Designing a minibinder against peptide deformylase

The target was peptide deformylase from Bacilli.

Target sequence: MLLNNLKERGSIMSVLPILTYPNALLTTPTKEVEEITDEIIQLLEDMHDTMIANDGIGIAAPQVSSNLRLALVEIDEESGLFEMINPQIVQSTGETIDVEGCLSFPEVYGTIKRADTIVLRFYDRNGDEFEVEADDYLARAFQHELEHLDGKLFTDKIIQKIKPEDLESYMEANLE

Starting binder: MKVEDMSEEEREERYARRRVEKARRTGKVWGGRRYDDLSPEEQEEYKEQLREEFREAVRRQRH

Here is the predicted structure of the unmutated complex.
């Protein structure tokens, strides 16, 4: 009891509920952020915690009940975390097909055609603008999240549904 | 975006581990203290808080 003044520990509410289809926010285009406030910063932190808790590599604000144009992508430690305010794809080239899943569609996986290479613009939490060229899996993750921000459902673009139990076998077969 | 399935127990421990890694990068826990400055007992208490946070989130999502 000697540390009662330390009872102001971090919020246990930092992991937010994930909205699952059907939900109107998942099909509503987002509004751009006009000012980066402390509330925006807190939402970015909570989105990251939520993505981690759900083993995601990307998350968009509509999935956590926000209509703001915010998204995160973190495909691995090497590429790191991209915190994106008002992201926009300004160029895209090529095509690839690979399997995707979505936190808002539990147990649904399917192959999706995406551009192979993109150029992306966005602002970070400090208001600095970035332009990033991405390809392969990173480009795929960016495109997936930006579709959420445009109110588009990835299920509308599935070429071939993949059952969860078949996911590993599908990935191995495509190495051939 | 998501590409893996894991058991709930595996997810809970992974969540705690990744959140500790995040706390080390951002440098602050509990009212601005640094994770590495916590005693071993306080570090374990912080990890258990993260595990409870995960369990509560799972309960909320199911209901």
């Amino acid at each position: 009891m000697l540390l009662n003044n330390l009872k102001e520990r971090g919020s246990i509410m930092s992991v937010l509920p994930i909205l699952t289809y059907p939900n109107a926010l998942l099909t509503t285009p987002t509004k751009e952020v006009e000012e980066i406030t402390d509330e925006i910063i807190q939402l970015l932190e909570d989105m990251h915690d939520t993505m981690i808790a759900n083993d995601g590599i990307g998350i968009a604000a509509p999935q956590v009940s926000s209509n703001l144009r915010l998204a995160l992508v973190e495909i691995d430690e090497e590429s790191g975390l991209f915190e994106m305010i008002n992201p926009q794809i300004v160029q895209s080239t090529g095509e690839t097909i690979d399997v995707e899943g979505c936190l808002s569609f539990p147990e649904v996986y399917g192959t999706i055609k995406r551009a192979d290479t993109i150029v992306l613009r966005f602002y970070d939490r400090n208001g600095d603008e970035f332009e990033v060229e991405a390809d392969d899996y990173l480009a795929r993750a960016f495109q997936h999240e930006l579709e959420h921000l445009d109110g588009k459902l990835f299920t509308d673009k599935i070429i071939q549904k993949i059952k969860p139990e078949d996911l590993e076998s599908y990935m191995e077969a495509n190495l051939e | 975006m998501k590409v893996e399935d894991m058991s709930e127990e595996e997810r809970e421990e992974r969540y705690a581990r990744r959140r500790v890694e995040k706390a080390r990068r951002t440098g602050k826990v509990w009212g601005g203290r640094r994770y590495d400055d916590l005693s071993p007992e306080e570090q374990e208490e912080y990890k258990e808080q993260l595990r409870e946070e995960f369990r509560e989130a799972v309960r909320r999502q199911r209901h």

All structures and binding effects described here were computed, and none was measured experimentally.

1. With Lys2Tyr+Ala57Tyr, the binder was predicted to hold the target about as firmly as before. In its N-terminal loop, Tyr2 kept the backbone hydrogen bond to target Gly101 and added contact with Cys102. On binder helix 2, Tyr57 reached beyond target Val15 to hydrogen-bond with Asn54 and the Leu16 backbone. Binder Phe54 and Gln61 lost contacts, perhaps offsetting these gains. The start remained the running best.

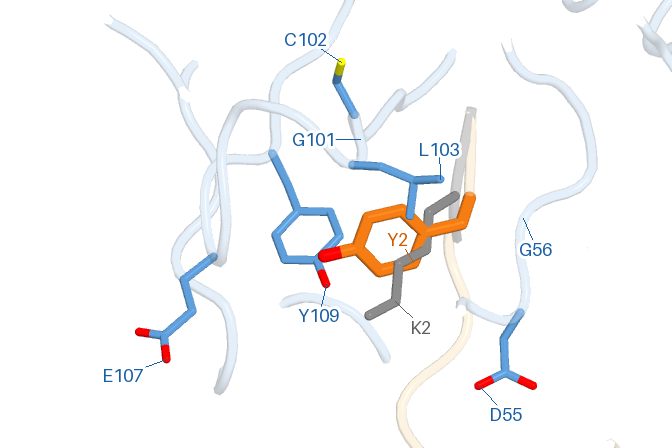
Lys2Tyr near target Gly101, Cys102 and Leu103, with the old side chain gray, the new one orange and target residues blue. In every panel, a dashed line is a polar contact in that particular model; the text counts only contacts that most of the models share.

2. Modelling Asp5Tyr+Arg11Asn+Arg14Asn suggested far poorer binding, and the variant could not be placed reliably. Binder Asp5 had hydrogen-bonded to target Tyr109, and both helix 1 arginines had formed salt bridges with target Asp55. Short, neutral asparagines cannot replace those bridges, a plausible cause of the loss.

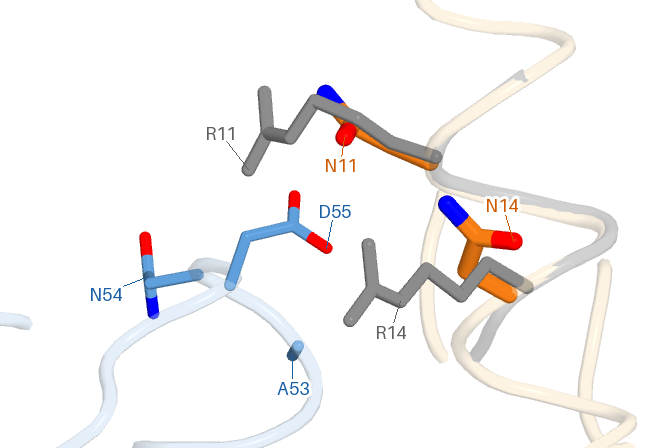
Arg11Asn+Arg14Asn near target Ala53, Asn54 and Asp55.

3. The Val3Phe+Glu53Pro variant was expected to bind far worse, and its position was uncertain. Binder Val3 had only grazed the target, while Glu53 had hydrogen-bonded to target Ser14. Proline may have disrupted helix 2, or phenylalanine may have crowded the loop.

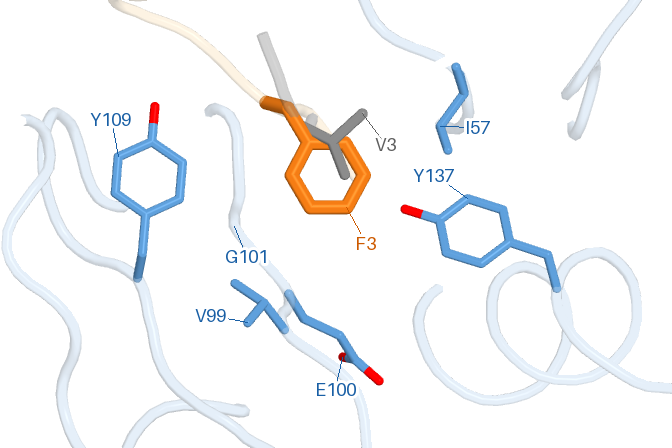
Val3Phe near target Ile57, Tyr109 and Tyr137.

4. With Asp5Leu+Tyr15Arg+Glu45Asn, the predicted hold was far weaker, and no dependable arrangement emerged. The changes removed the binder side chains that had hydrogen-bonded to target Tyr109, covered target Val15, Ile52 and Ala53, and paired with target Arg9. Arginine probably suited that nonpolar patch poorly, but any of the three could have mattered.

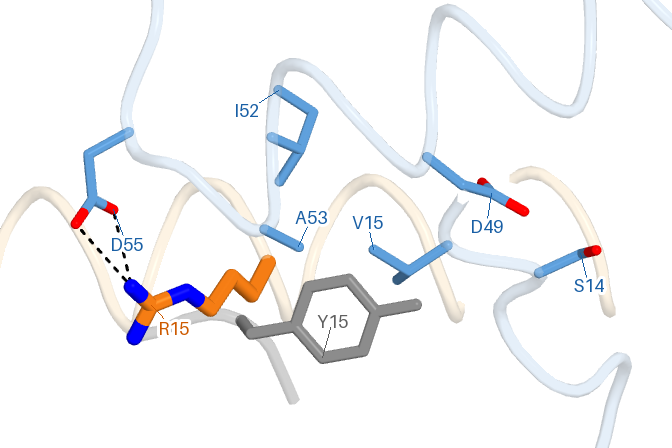
Tyr15Arg near target Val15, Ile52 and Ala53.

5. Modelling Lys2Trp+Gln49Glu suggested poorer binding. Binder Lys2 had rested against target Leu103, and Gln49, on helix 2, had only brushed target Arg9. Without a trustworthy structure for the variant, the contacts offered no explanation.

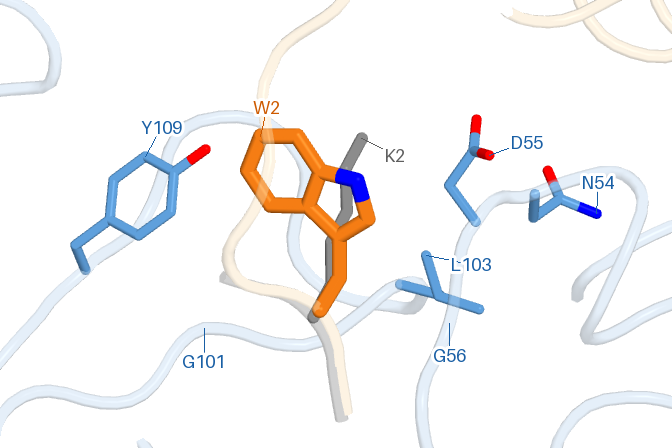
Lys2Trp near target Gly101, Leu103 and Tyr109.

6. The Asp5Asn+Ala57Tyr variant was predicted to bind better and became the running best. Where the binder's alanine had touched only target Val15, Tyr57 also covered target Met13, Ala53 and Asn54, hydrogen-bonding to the last. Binder Asn5 gave up the bond to target Tyr109. The ring seemed suited to this partly polar patch, but it had brought no net gain in variant 1, so removing the loop's negative charge may also have counted.

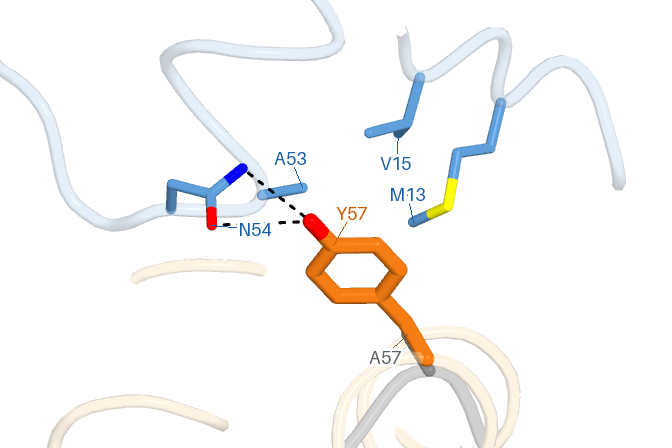
Ala57Tyr near target Met13, Val15, Ala53 and Asn54.

7. With Arg14Lys+Arg25Lys+Phe54Tyr, the modelled binder held the target less firmly. Its Lys14 gained a salt bridge to target Asp55, but its Arg11 lost one there. Binder Lys25 dropped the arginine's bridge to target Glu74, and position 54 still made little contact. Preserving charge was apparently not enough to preserve the pairings.

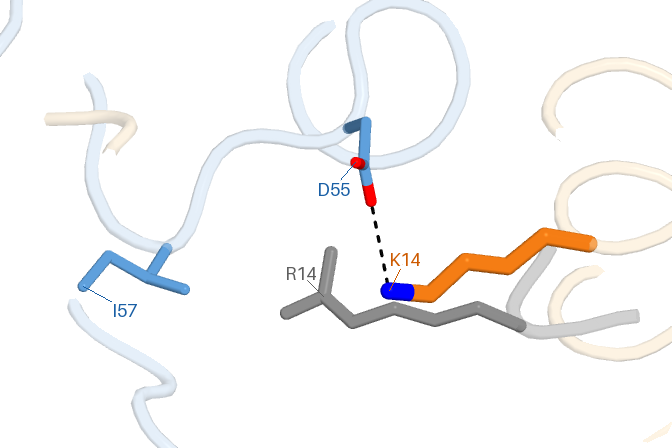
Arg14Lys near target Asp55 and Ile57.

8. Modelling Glu4Phe+Glu21Arg suggested better binding, and both changes were carried forward. In the binder's loop, Glu4 had hardly engaged the target, whereas Phe4 lay against the largely hydrophobic target residues Val99, Tyr109, Leu167 and Met171. On helix 1, Glu21 had sat near the like charges of target Glu74 and Glu77, and its replacement formed a salt bridge with Glu74. Both nonpolar burial and relief of repulsion could have helped.

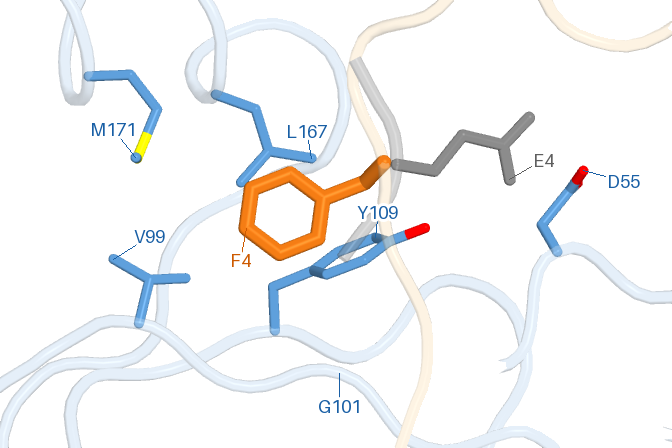
Glu4Phe near target Val99, Tyr109, Leu167 and Met171.

9. The Arg14Lys+Glu42Lys variant was expected to bind worse. Binder Lys14 lost the arginine's glancing contacts with target Asp55, Gly56 and Ile57, while position 42, on helix 2, had no lasting contact before or after. Binder Val3 and Leu50 also lost packing, so the effect may have been indirect.

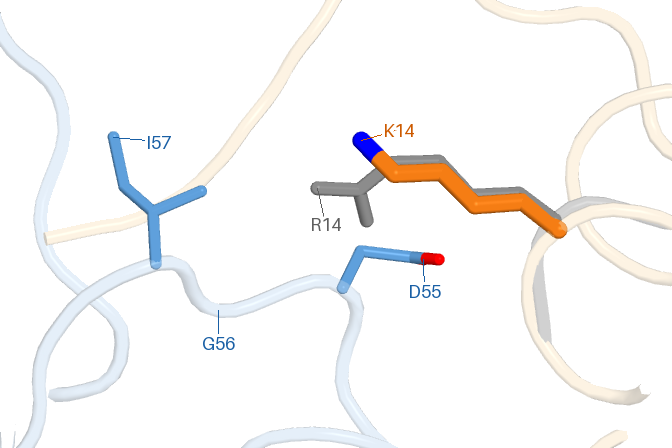
Arg14Lys near target Asp55, Gly56 and Ile57.

10. With Arg11Phe+Glu53Asp, the binder was predicted to hold far less firmly, and its placement was unreliable. Phenylalanine could not reproduce the salt bridge from binder Arg11 to target Asp55. Binder Glu53 had reached target Ile12 and the Met13 backbone, which the shorter aspartate may have missed.

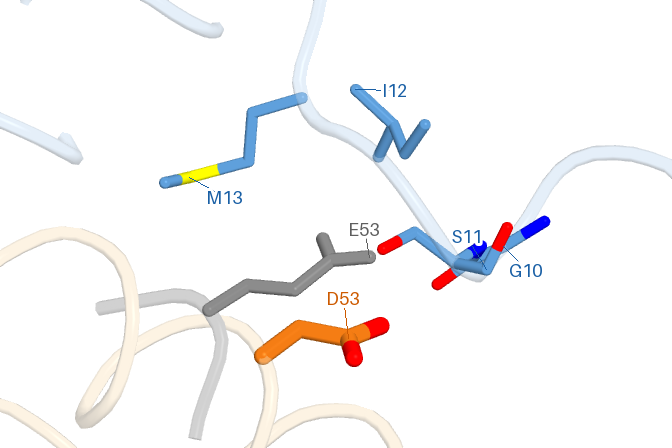
Glu53Asp near target Ser11, Ile12 and Met13.

11. Modelling Arg18Tyr+Arg19Phe+Phe54Tyr suggested better binding, giving a new running best. On binder helix 1, Tyr18 traded the arginine's links to target Gly56 and Glu74 for packing along the target helix at His48, Asp49 and Ile52, with hydrogen bonds to Asp49. Binder Phe19 gave up a salt bridge to Asp49 but lay against it and target Met13. Binder Tyr54 hydrogen-bonded to target Asp55, which a phenylalanine side chain cannot do. Together, these contacts apparently outweighed the lost bridges.

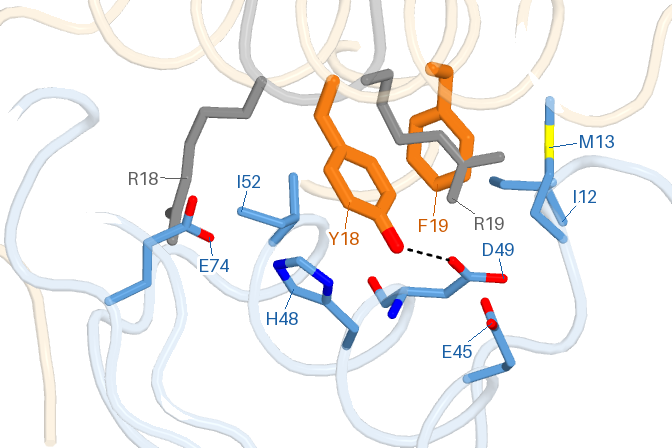
Arg18Tyr+Arg19Phe near target Met13, His48, Asp49 and Ile52.

12. The Lys22Arg+Tyr46Asp variant was predicted to bind worse. Binder Arg22 kept the lysine's salt bridge to target Asp49, and Asp46 added one to target Arg9, so the contacts did not explain the decline. Aspartate, a poor helix former, may have destabilized helix 2.

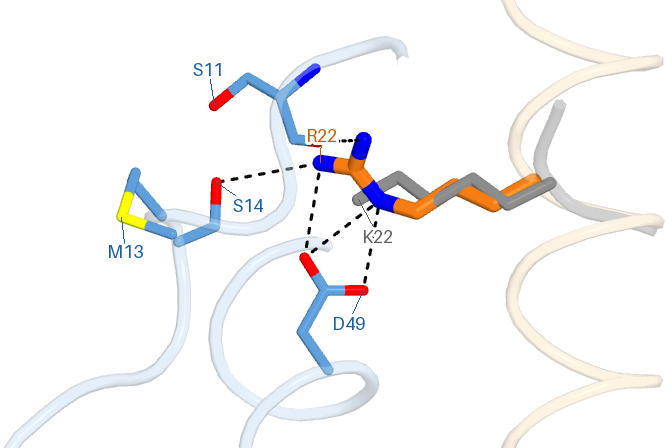
Lys22Arg near target Met13, Ser14 and Asp49.

13. With Tyr15Glu+Tyr57Leu, the computed hold was far weaker. The two binder tyrosines had together covered target Ile12, Val15 and Ile52 through Asn54. The binder shifted, both replacements met target Arg9 instead, and binder Tyr18 and Phe19 lost contacts with target Asp49. One or both original rings probably helped seat the helices.

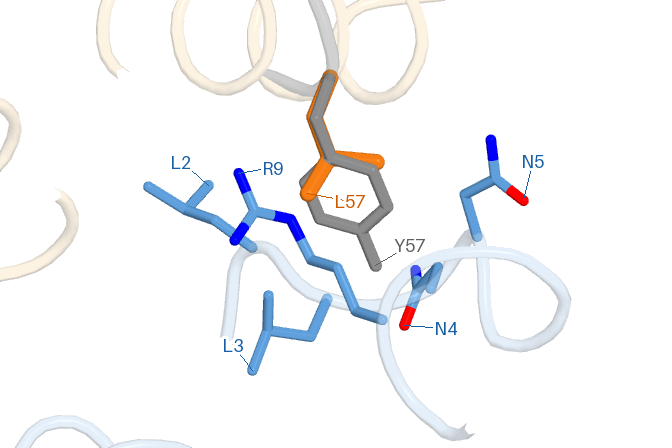
Tyr57Leu with target Leu2, Leu3 and Arg9.

14. Modelling Lys2Tyr+Asn5Trp+Arg62Gln suggested essentially unchanged binding, so the running best stood. Binder Tyr2 retained the backbone bond to target Gly101, and Trp5 reached target Ile57 and Tyr137, where asparagine had merely skimmed target Met171. Binder position 62 stayed out of the interface, while Trp30 and Glu45 lost their contacts with target Lys7.

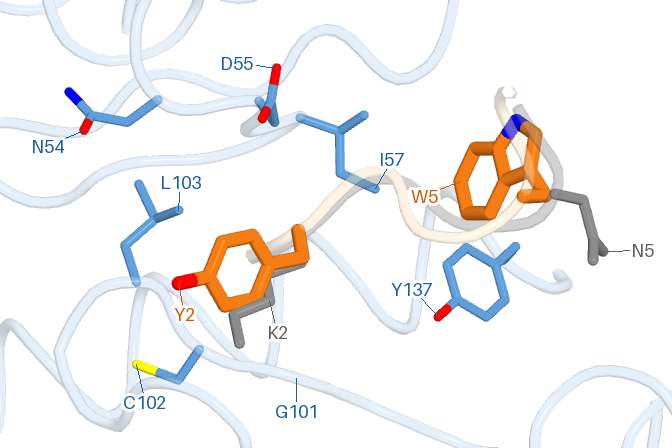
Lys2Tyr+Asn5Trp near target Ile57, Gly101 and Tyr137.

15. The Lys2Tyr+Asn5Trp variant was expected to bind about as well as the running best and was not kept. Its rings made much the same contacts as in variant 14, this time without the losses at target Lys7. Extra packing from this pair therefore seemed to add little.

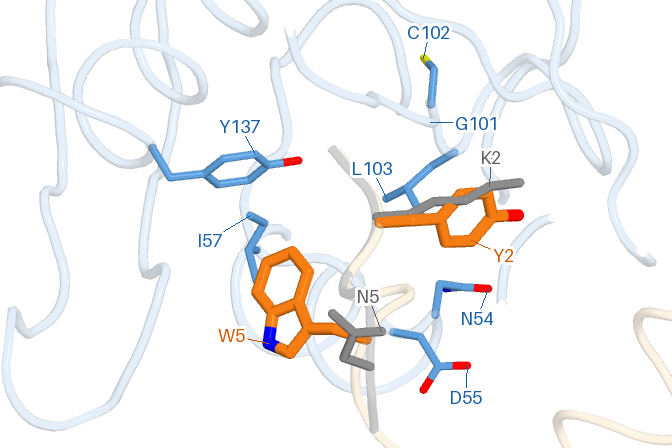
Lys2Tyr+Asn5Trp near target Asp55, Ile57, Leu103 and Tyr137.

16. With Tyr18Arg+Phe19Met, the binder was predicted to hold less firmly. Its Arg18 returned to target Gly56 and Glu74, Met19 touched target Ile52, and both left target Asp49. The binder shifted, and its Val3 and Phe4 lost some packing. Since binder Tyr54 remained, the aromatic pair probably contributed to the gain in variant 11, though neither ring was tested alone.

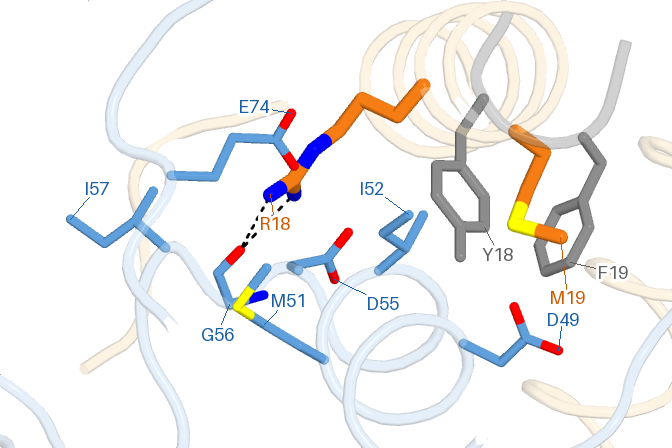
Tyr18Arg+Phe19Met near target Asp49, Ile52, Gly56 and Glu74.

The overall best was variant 11, carrying Glu4Phe+Asp5Asn+Arg18Tyr+Arg19Phe+Glu21Arg+Phe54Tyr+Ala57Tyr. It was predicted to bind far better than the start, with a confidently modelled interface.

Final binder: MKVFNMSEEEREERYARYFVRKARRTGKVWGGRRYDDLSPEEQEEYKEQLREEYREYVRRQRH

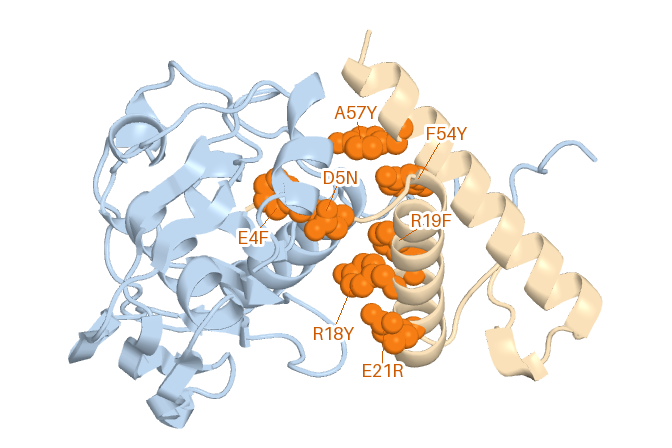
The final complex, with the target pale blue, the binder pale orange and side chains that differ from the start as orange spheres.

The predictions favored a binder whose N-terminal loop made backbone hydrogen bonds to the target, with Met1, never varied, lodged among target Ile57, Tyr137 and His144. In that loop they favored designs with a small Val3, a hydrophobic Phe4 and a neutral residue at position 5. On the binder's helices they favored aromatic side chains: Tyr15, Tyr18 and Phe19 along the target helix from His48 to Ala53, and Tyr54 and Tyr57 hydrogen-bonding to target Asp55 and Asn54. Around these, binder Arg11, Arg17, Arg21, Lys22 and Arg25 supplied positive partners for the target's acidic residues.

Because changes always came in groups, the cautions are inferences. The predictions disfavored variants that replaced binder Arg11 or Arg14, removed the interface rings from the helices, or put proline or aspartate into helix 2. They also leaned against an acidic side chain facing target Glu74 and Glu77, and gave no reward for added bulk at binder positions 2 and 5.